Side-chain swaps in a minibinder for a Microbacterium COQ10 START domain protein

The target is a coenzyme Q-binding protein COQ10 START domain-containing protein from Microbacterium, possibly just one domain of it. The site combines strands with nearby loops and helical segments, and mixes nonpolar side chains with charged ones.

Target sequence: MRPAEAHMRTALTGEIDVDAPPGEVYARWRDVEGFPEFVELVESVRRVDDIRSFWTVRLGRTPQTFYADIVDDVPERRICWQSTDGALHSGRVEFAPRDGGTHVALETTWDAPDPFAAIGLPLDLDHDLAQRDLERFKRLVEERNRAAH

The starting binder has 66 residues, forming an N-terminal loop and three helices: SNPFLLISPLFVSLYRKLLKKYPDDEDEIERILFRIANAESEEELERVLEEFRERFKDFLEEAKRQ

The predicted pose of the binder on its target:
Amino acid sequence: MRPAEAHMRTALTGEIDVDAPPGEVYARWRDVEGFPEFVELVESVRRVDDIRSFWTVRLGRTPQTFYADIVDDVPERRICWQSTDGALHSGRVEFAPRDGGTHVALETTWDAPDPFAAIGLPLDLDHDLAQRDLERFKRLVEERNRAAH
Amino acid sequence: SNPFLLISPLFVSLYRKLLKKYPDDEDEIERILFRIANAESEEELERVLEEFRERFKDFLEEAKRQ
């Protein structure tokens, strides 16, 4: 057991080009109650106010809940958020115009205990977790954009 | 409890790899991982980690060879 090595900081990143204008792409991400449509782990989101939302996530059968706040919001350029119960989770998404569409860059950060440190778990993280969520996001936005035209 | 630990990249990655290797054991995987994420003492964590090591021994041996 190595209690002095209690925390591990992990960042997952992804990026993708979305064939829609930055305003539409930003608006879809800003509509936080829609996250269950593209983030596999998210069961539901309920807005509390303009910055705070209540999240229900599920790994297997067990739901977990938390509040998150938007802490930086520059329309059509970026959104940053963090959990309200300490800085255990935070994230940043950026939007930039690219060739008639939008480039989206996502970084999520986790600062959490590593309860497996004592047994030496040789695990490569699934670095594609964020990217797969972005691929689903792209499909949803592009489908809506096609329907609007 | 710590809701962010169970949904952290470490736990999500582990859950998915375990389910791939033991596709019929979803309930047992969830039970053990939930208890690890929510252990309330070092003693409880040690007991659950030993259960984890024994239950998923083949997974751990395979992972060490990587």

All structures and binding effects here are computed, and none has been measured. Each step makes its swaps in the best design so far and is compared with it.

What happens with p.Leu6Val + p.Phe52Leu?

Result: The variant underperforms in silico. Binder Val6, in the N-terminal loop, meets target Gln64 as leucine did. In helix 3, Phe52 lay against target Phe116, Ile119 and Leu121, whereas Leu52 reaches only Phe116. Thinner coverage of this nonpolar patch is a plausible cause, though the swaps are not separated.

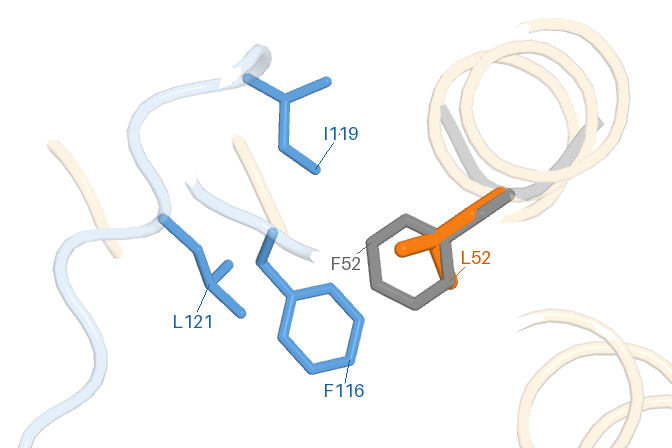
The swap p.Phe52Leu beside target Phe116, Ile119 and Leu121, with the old side chain gray, the new one orange and target residues blue. Here and below, any dashes link polar atoms that lie close in one sampled model; some don't hold up in repeat predictions, and the text doesn't count them.

How does p.Leu33Ile fare?

Result: This is a better predicted binder, and it becomes the best design so far. Leu33, in binder helix 2, only grazed target Phe116, while isoleucine rests against it. Branching nearer the backbone probably suits the ring's position. Binder Lys17 also gains a hydrogen bond to the backbone of target Asp124.

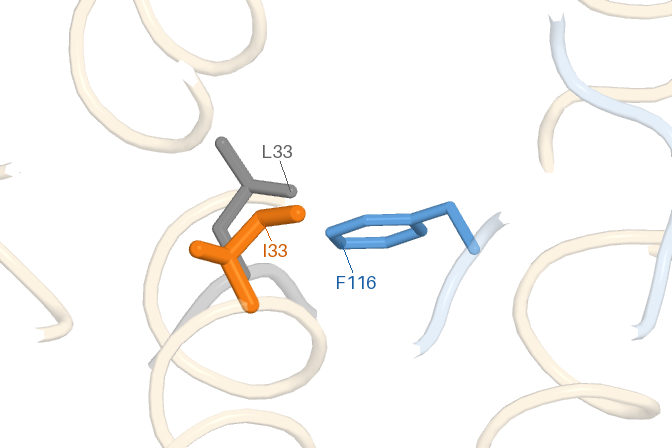
The swap p.Leu33Ile beside target Phe116.

What comes of p.Leu6Tyr + p.Leu60Tyr?

Result: The pair underperforms in silico by a wide margin. Binder Tyr6 still meets target Gln64. In helix 3, Tyr60 keeps leucine's contact with target Leu121 and adds contact and a backbone hydrogen bond with target Ile119. However, binder Ile33 leaves target Phe116, and binder Lys17 loses its salt bridge to target Asp124. The added bulk may unsettle neighboring contacts.

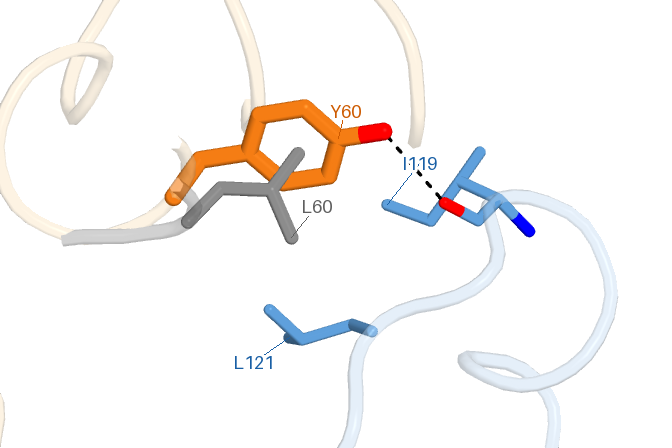
The swap p.Leu60Tyr with target Ile119 and Leu121.

What does p.Glu26Gly + p.Glu40Ala do?

Result: The design is a poorer predicted binder. Binder Glu26, in helix 2, brushed target Gly60 and Arg61, and binder Glu40, in a loop, brushed the target's N-terminus. Neither replacement makes steady contact. Glycine may weaken the helix, or the lost negative charges may have complemented nearby target arginines.

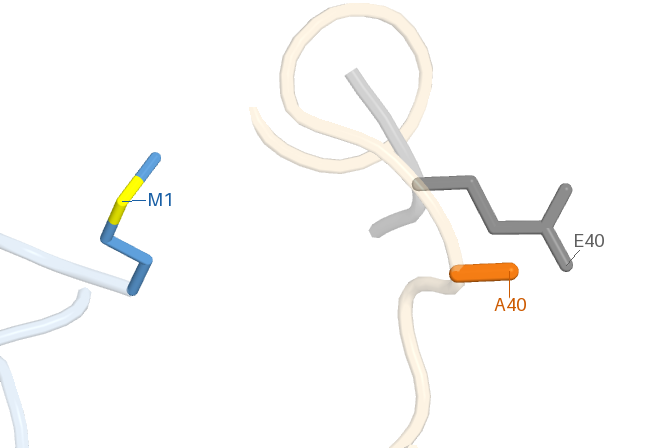
The swap p.Glu40Ala near target Met1.

How does p.Leu6Tyr do alone?

Result: It underperforms in silico. Binder Tyr6 keeps target Gln64 and adds target Leu59, while binder Tyr15 loses target Gly60. These contacts do not clearly explain the decline. The drop is smaller than with both tyrosines, suggesting that Tyr60 carried its own cost.

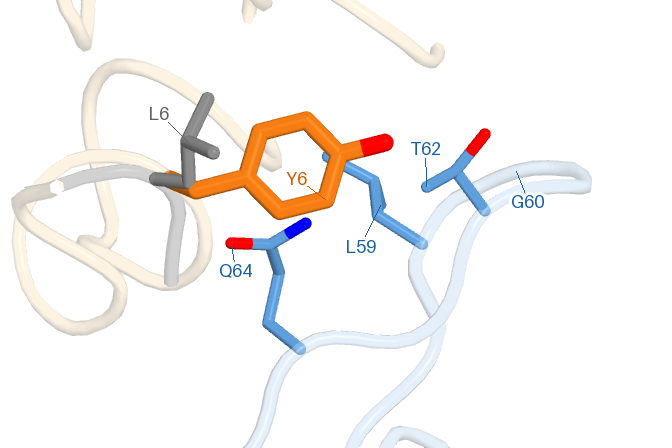
The swap p.Leu6Tyr among target Leu59, Gly60, Thr62 and Gln64.

What follows from p.Glu26His + p.Phe52Pro?

Result: A much poorer predicted binder emerges. Binder His26 loses glutamate's slight contact with target Gly60 and Arg61, and Pro52 gives up the ring's hold on target Phe116 and Ile119. Proline also lacks the backbone NH that a helix needs, so it may distort helix 3, although the effect of His26 is not separated.

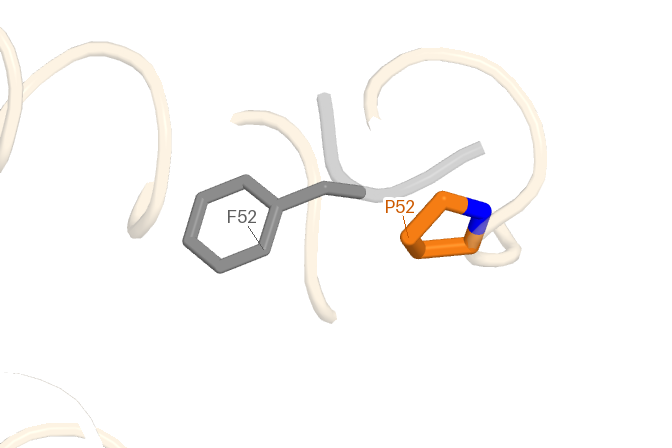
The swap p.Phe52Pro, with the old binder laid onto the new pose and no target residue close enough to draw.

What is the effect of p.Ser41Gln + p.Phe59Tyr?

Result: The variant outperforms in silico, and both swaps are carried forward. In a binder loop, Ser41 skimmed target Pro3, and Gln41 has no steady partner. In helix 3, Tyr59 settles against target Leu121, which phenylalanine hardly reached, and binder Phe52 regains that leucine too. Fuller coverage of Leu121 is a likely explanation, but neither swap is tested alone.

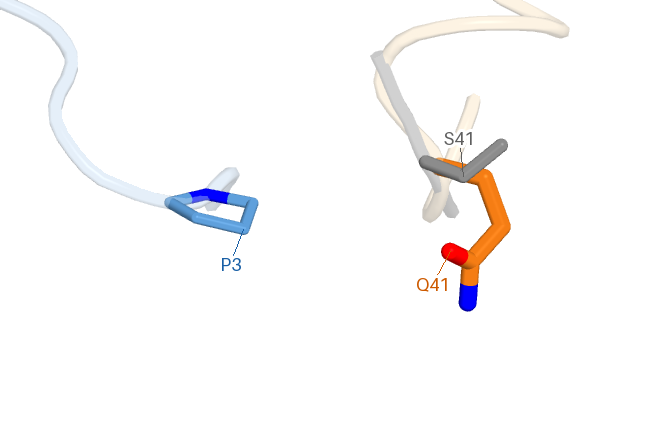
The swap p.Ser41Gln near target Pro3.

Where does p.Phe11Gln + p.Leu49Met lead?

Result: In silico, it underperforms badly. Binder Phe11, in helix 1, and Leu49, in helix 3, both covered target Pro115 and Phe116. Gln11 now meets target Leu59 and Phe116, while Met49 keeps target Ile119 and otherwise meets only Leu121. The pose shifts, and binder Phe4 leaves target Ser83 and His89. A polar amide and a flexible chain may locate the binder less firmly on this nonpolar surface.

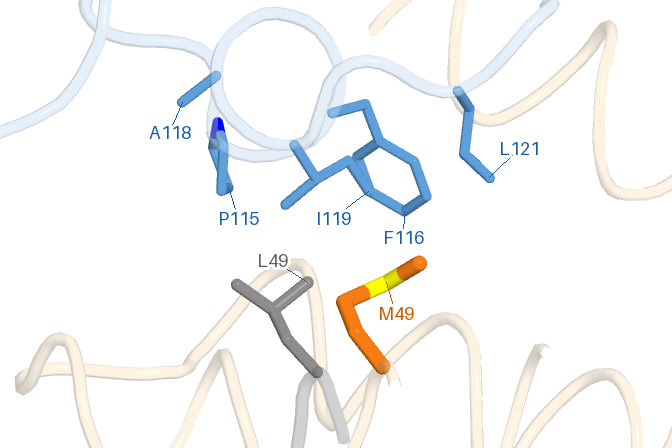
The swap p.Leu49Met with target Pro115, Phe116, Ile119 and Leu121.

What about p.Pro3Ala + p.Lys64Glu?

Result: This makes a poorer predicted binder. Binder Pro3 touched target Gln64 and Phe66, but alanine keeps only Gln64. Near the end of helix 3, Glu64 loses lysine's contact with target Gly120. A looser N-terminal loop or the charge reversal could be responsible.

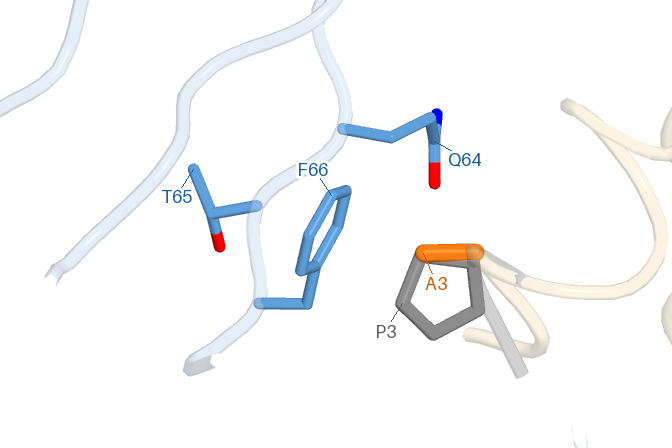
The swap p.Pro3Ala beside target Gln64, Thr65 and Phe66.

How does p.Leu5Phe + p.Pro9Phe turn out?

Result: The design underperforms in silico. Binder Phe5 lies against target Pro113, which leucine only brushed. At the start of helix 1, Phe9 keeps proline's partners, target Leu12 and Trp110, and adds Thr10, Ala11 and Thr108. The wider contact does not explain the decline; perhaps proline helps shape the start of the helix.

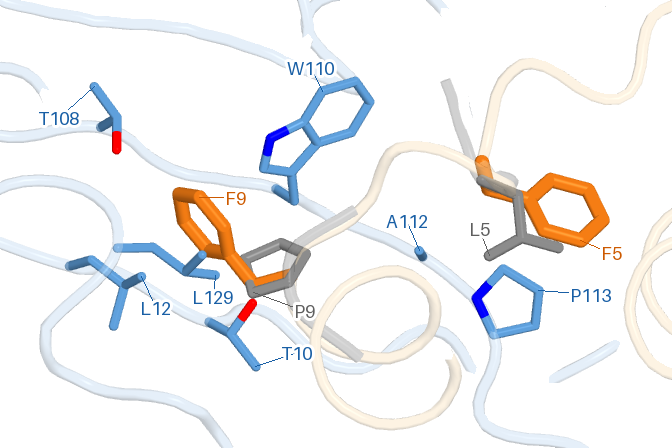
The swaps p.Pro9Phe and p.Leu5Phe with target Thr10, Leu12, Thr108, Trp110 and Pro113.

What happens with p.Phe4Trp + p.Ile7Asp?

Result: It is a poorer predicted binder. Binder Phe4 sat among target Phe66, Ser83, Asp85, Leu88 and His89. Tryptophan leaves them for target Pro113 and Pro115, perhaps because it is too large. Binder Asp7 keeps target Val57 but trades Phe66 for Leu41, placing a charge in nonpolar surroundings, which is probably costly.

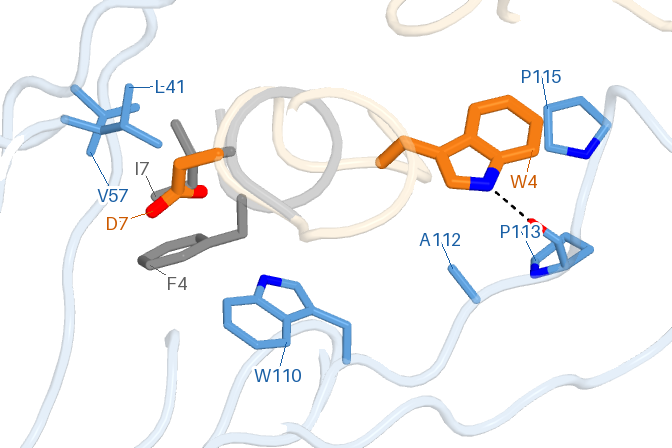
The swaps p.Phe4Trp and p.Ile7Asp with target Leu41, Val57, Pro113 and Pro115, the old binder laid onto the new pose.

What does p.Ala63Lys + p.Lys64Thr bring?

Result: The pair underperforms in silico. Binder Lys63 reaches target Leu121 and Pro122, which alanine only skimmed, and forms a salt bridge with target Asp124. Thr64 retains little of lysine's contact with target Gly120. Both replacements of Lys64 thus accompany a decline, though neither is isolated.

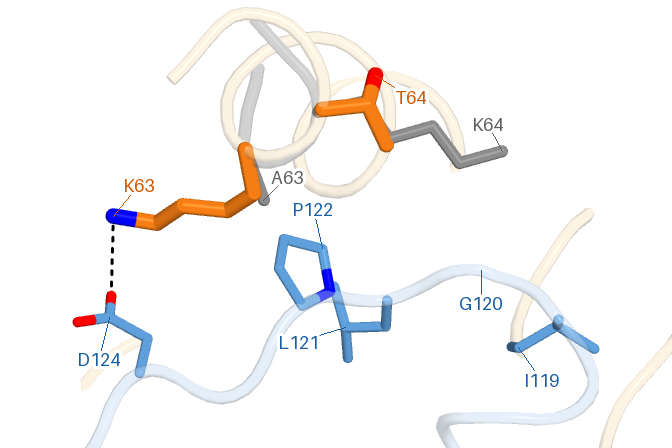
The swaps p.Ala63Lys and p.Lys64Thr with target Gly120, Leu121, Pro122 and Asp124.

How does p.Phe11His + p.Leu49Arg compare?

Result: A poorer predicted binder results. Binder His11 keeps target Pro115 and Arg49 keeps target Ile119, and they hydrogen-bond to the target backbone at Pro113 and Ala118, respectively. Both leave target Phe116, and the pose again shifts. Polar bonds seem a poor exchange for nonpolar coverage here.

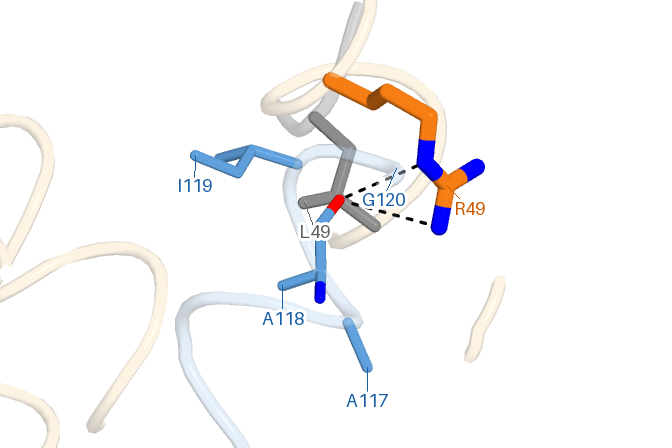
The swap p.Leu49Arg with target Ala117, Ala118, Ile119 and Gly120, the old binder laid onto the new pose.

What comes of p.Glu30Asp + p.Ile36Leu?

Result: This variant heavily underperforms in silico. In binder helix 2, the shorter Asp30 keeps a hydrogen bond to the backbone of target Arg61 but loses glutamate's bonds to target Thr62. Leu36 holds target Phe116 but lets go of Pro115, and binder Ile33 slips off Phe116. Either swap could contribute.

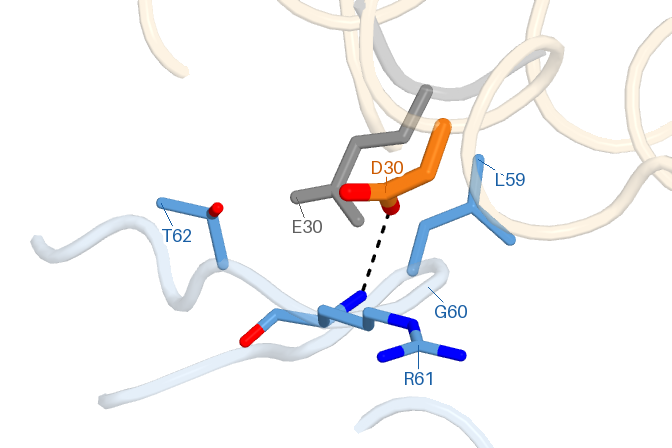
The swap p.Glu30Asp with target Leu59, Gly60, Arg61 and Thr62.

And p.Asp27Gln + p.Glu30Asp?

Result: The design is about level in silico and is not kept. Binder Gln27 gives up aspartate's salt bridge to target Arg61. Asp30 forms one instead, while losing glutamate's hydrogen bonds. The target arginine seems to accept an acid from either position. Since Asp30 is tolerated here, Leu36 becomes the likelier cause of the previous drop.

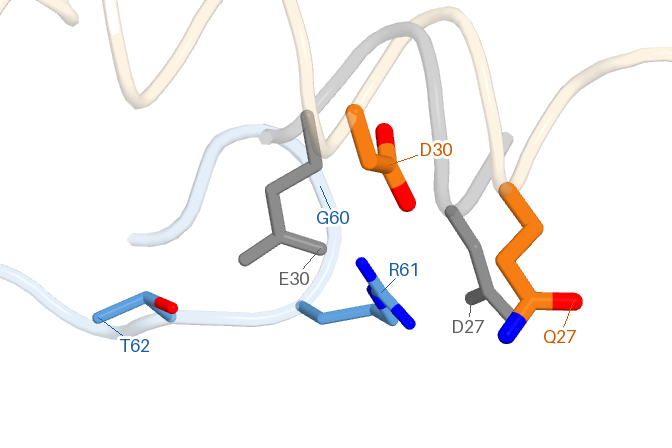
The swaps p.Glu30Asp and p.Asp27Gln with target Gly60, Arg61 and Thr62.

What is the effect of p.Phe4Met + p.Leu6Tyr?

Result: The pair gives a better predicted binder and is carried forward. Binder Met4 keeps target Phe66, Ser83, Leu88 and His89, exchanging Asp85 for Trp110. Binder Tyr6 keeps target Gln64 and now both touches target Leu59 and hydrogen-bonds to its backbone. Tyr6 alone underperformed in an earlier background, so flexible methionine may let the loop accommodate it. Met4 is never tested alone, however.

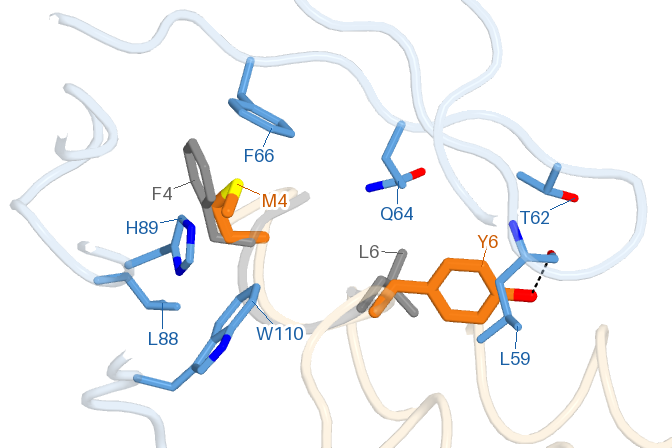
The swaps p.Phe4Met and p.Leu6Tyr with target Leu59, Gln64, Phe66, Leu88, His89 and Trp110.

How does p.Leu14Ile fare?

Result: Predicted binding is essentially unchanged, and the swap is not kept. In binder helix 1, isoleucine touches target Phe116 and Leu121 just as leucine did, so either branching pattern appears to fit.

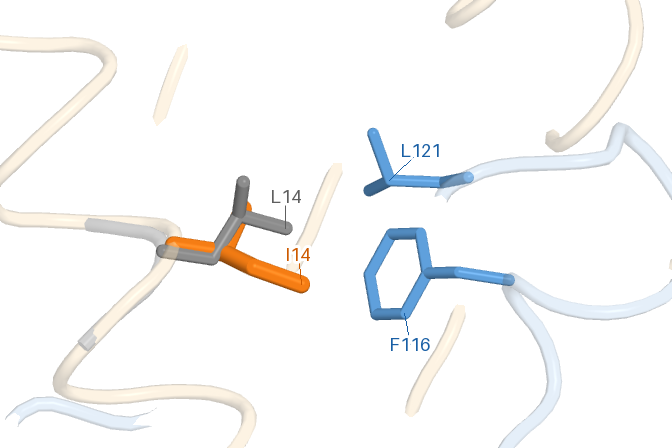
The swap p.Leu14Ile with target Phe116 and Leu121.

The overall best design carries p.Phe4Met + p.Leu6Tyr + p.Leu33Ile + p.Ser41Gln + p.Phe59Tyr. It far outperforms the start in silico, and its interface is predicted with confidence.

Final sequence: SNPMLYISPLFVSLYRKLLKKYPDDEDEIERIIFRIANAEQEEELERVLEEFRERFKDYLEEAKRQ

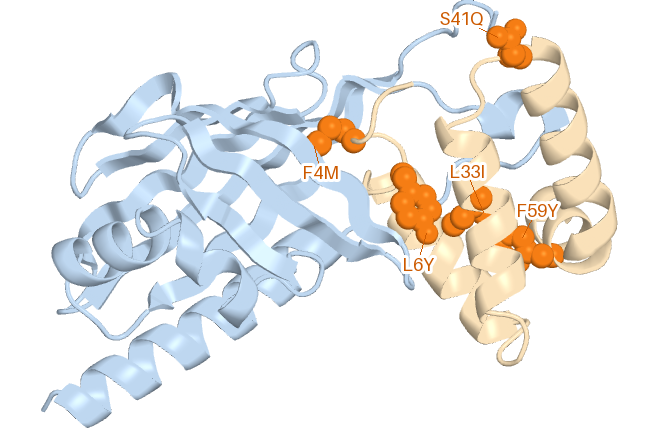
The whole final complex, with the target pale blue, the binder pale orange and side chains that differ from the start as orange spheres.

The predictions favor nonpolar coverage of target Pro115, Phe116, Ile119 and Leu121. The binder supplies it with aromatic rings at 11, 52 and 59, leucine at 49 and 60, isoleucine at 36, and leucine or isoleucine at 14. Isoleucine is also favored at 33, although its contact with target Phe116 fades in the final model.

Along the target's strands, the models favor binder Met4 together with Tyr6, supported by Pro3, Ile7 and Pro9. At the edges, they favor keeping a binder acid at 27 or 30 for target Arg61, and binder Lys64 near target Gly120. The best design also pairs binder Arg16 with target Glu40 and binder Lys17 with target Asp124.

Mostly on the evidence of paired swaps, the predictions argue against polar residues at binder positions 7, 11 and 49, larger rings at 4, 9 and 60, and glycine or proline within the helices. Extra contacts alone do not reliably make a better predicted binder.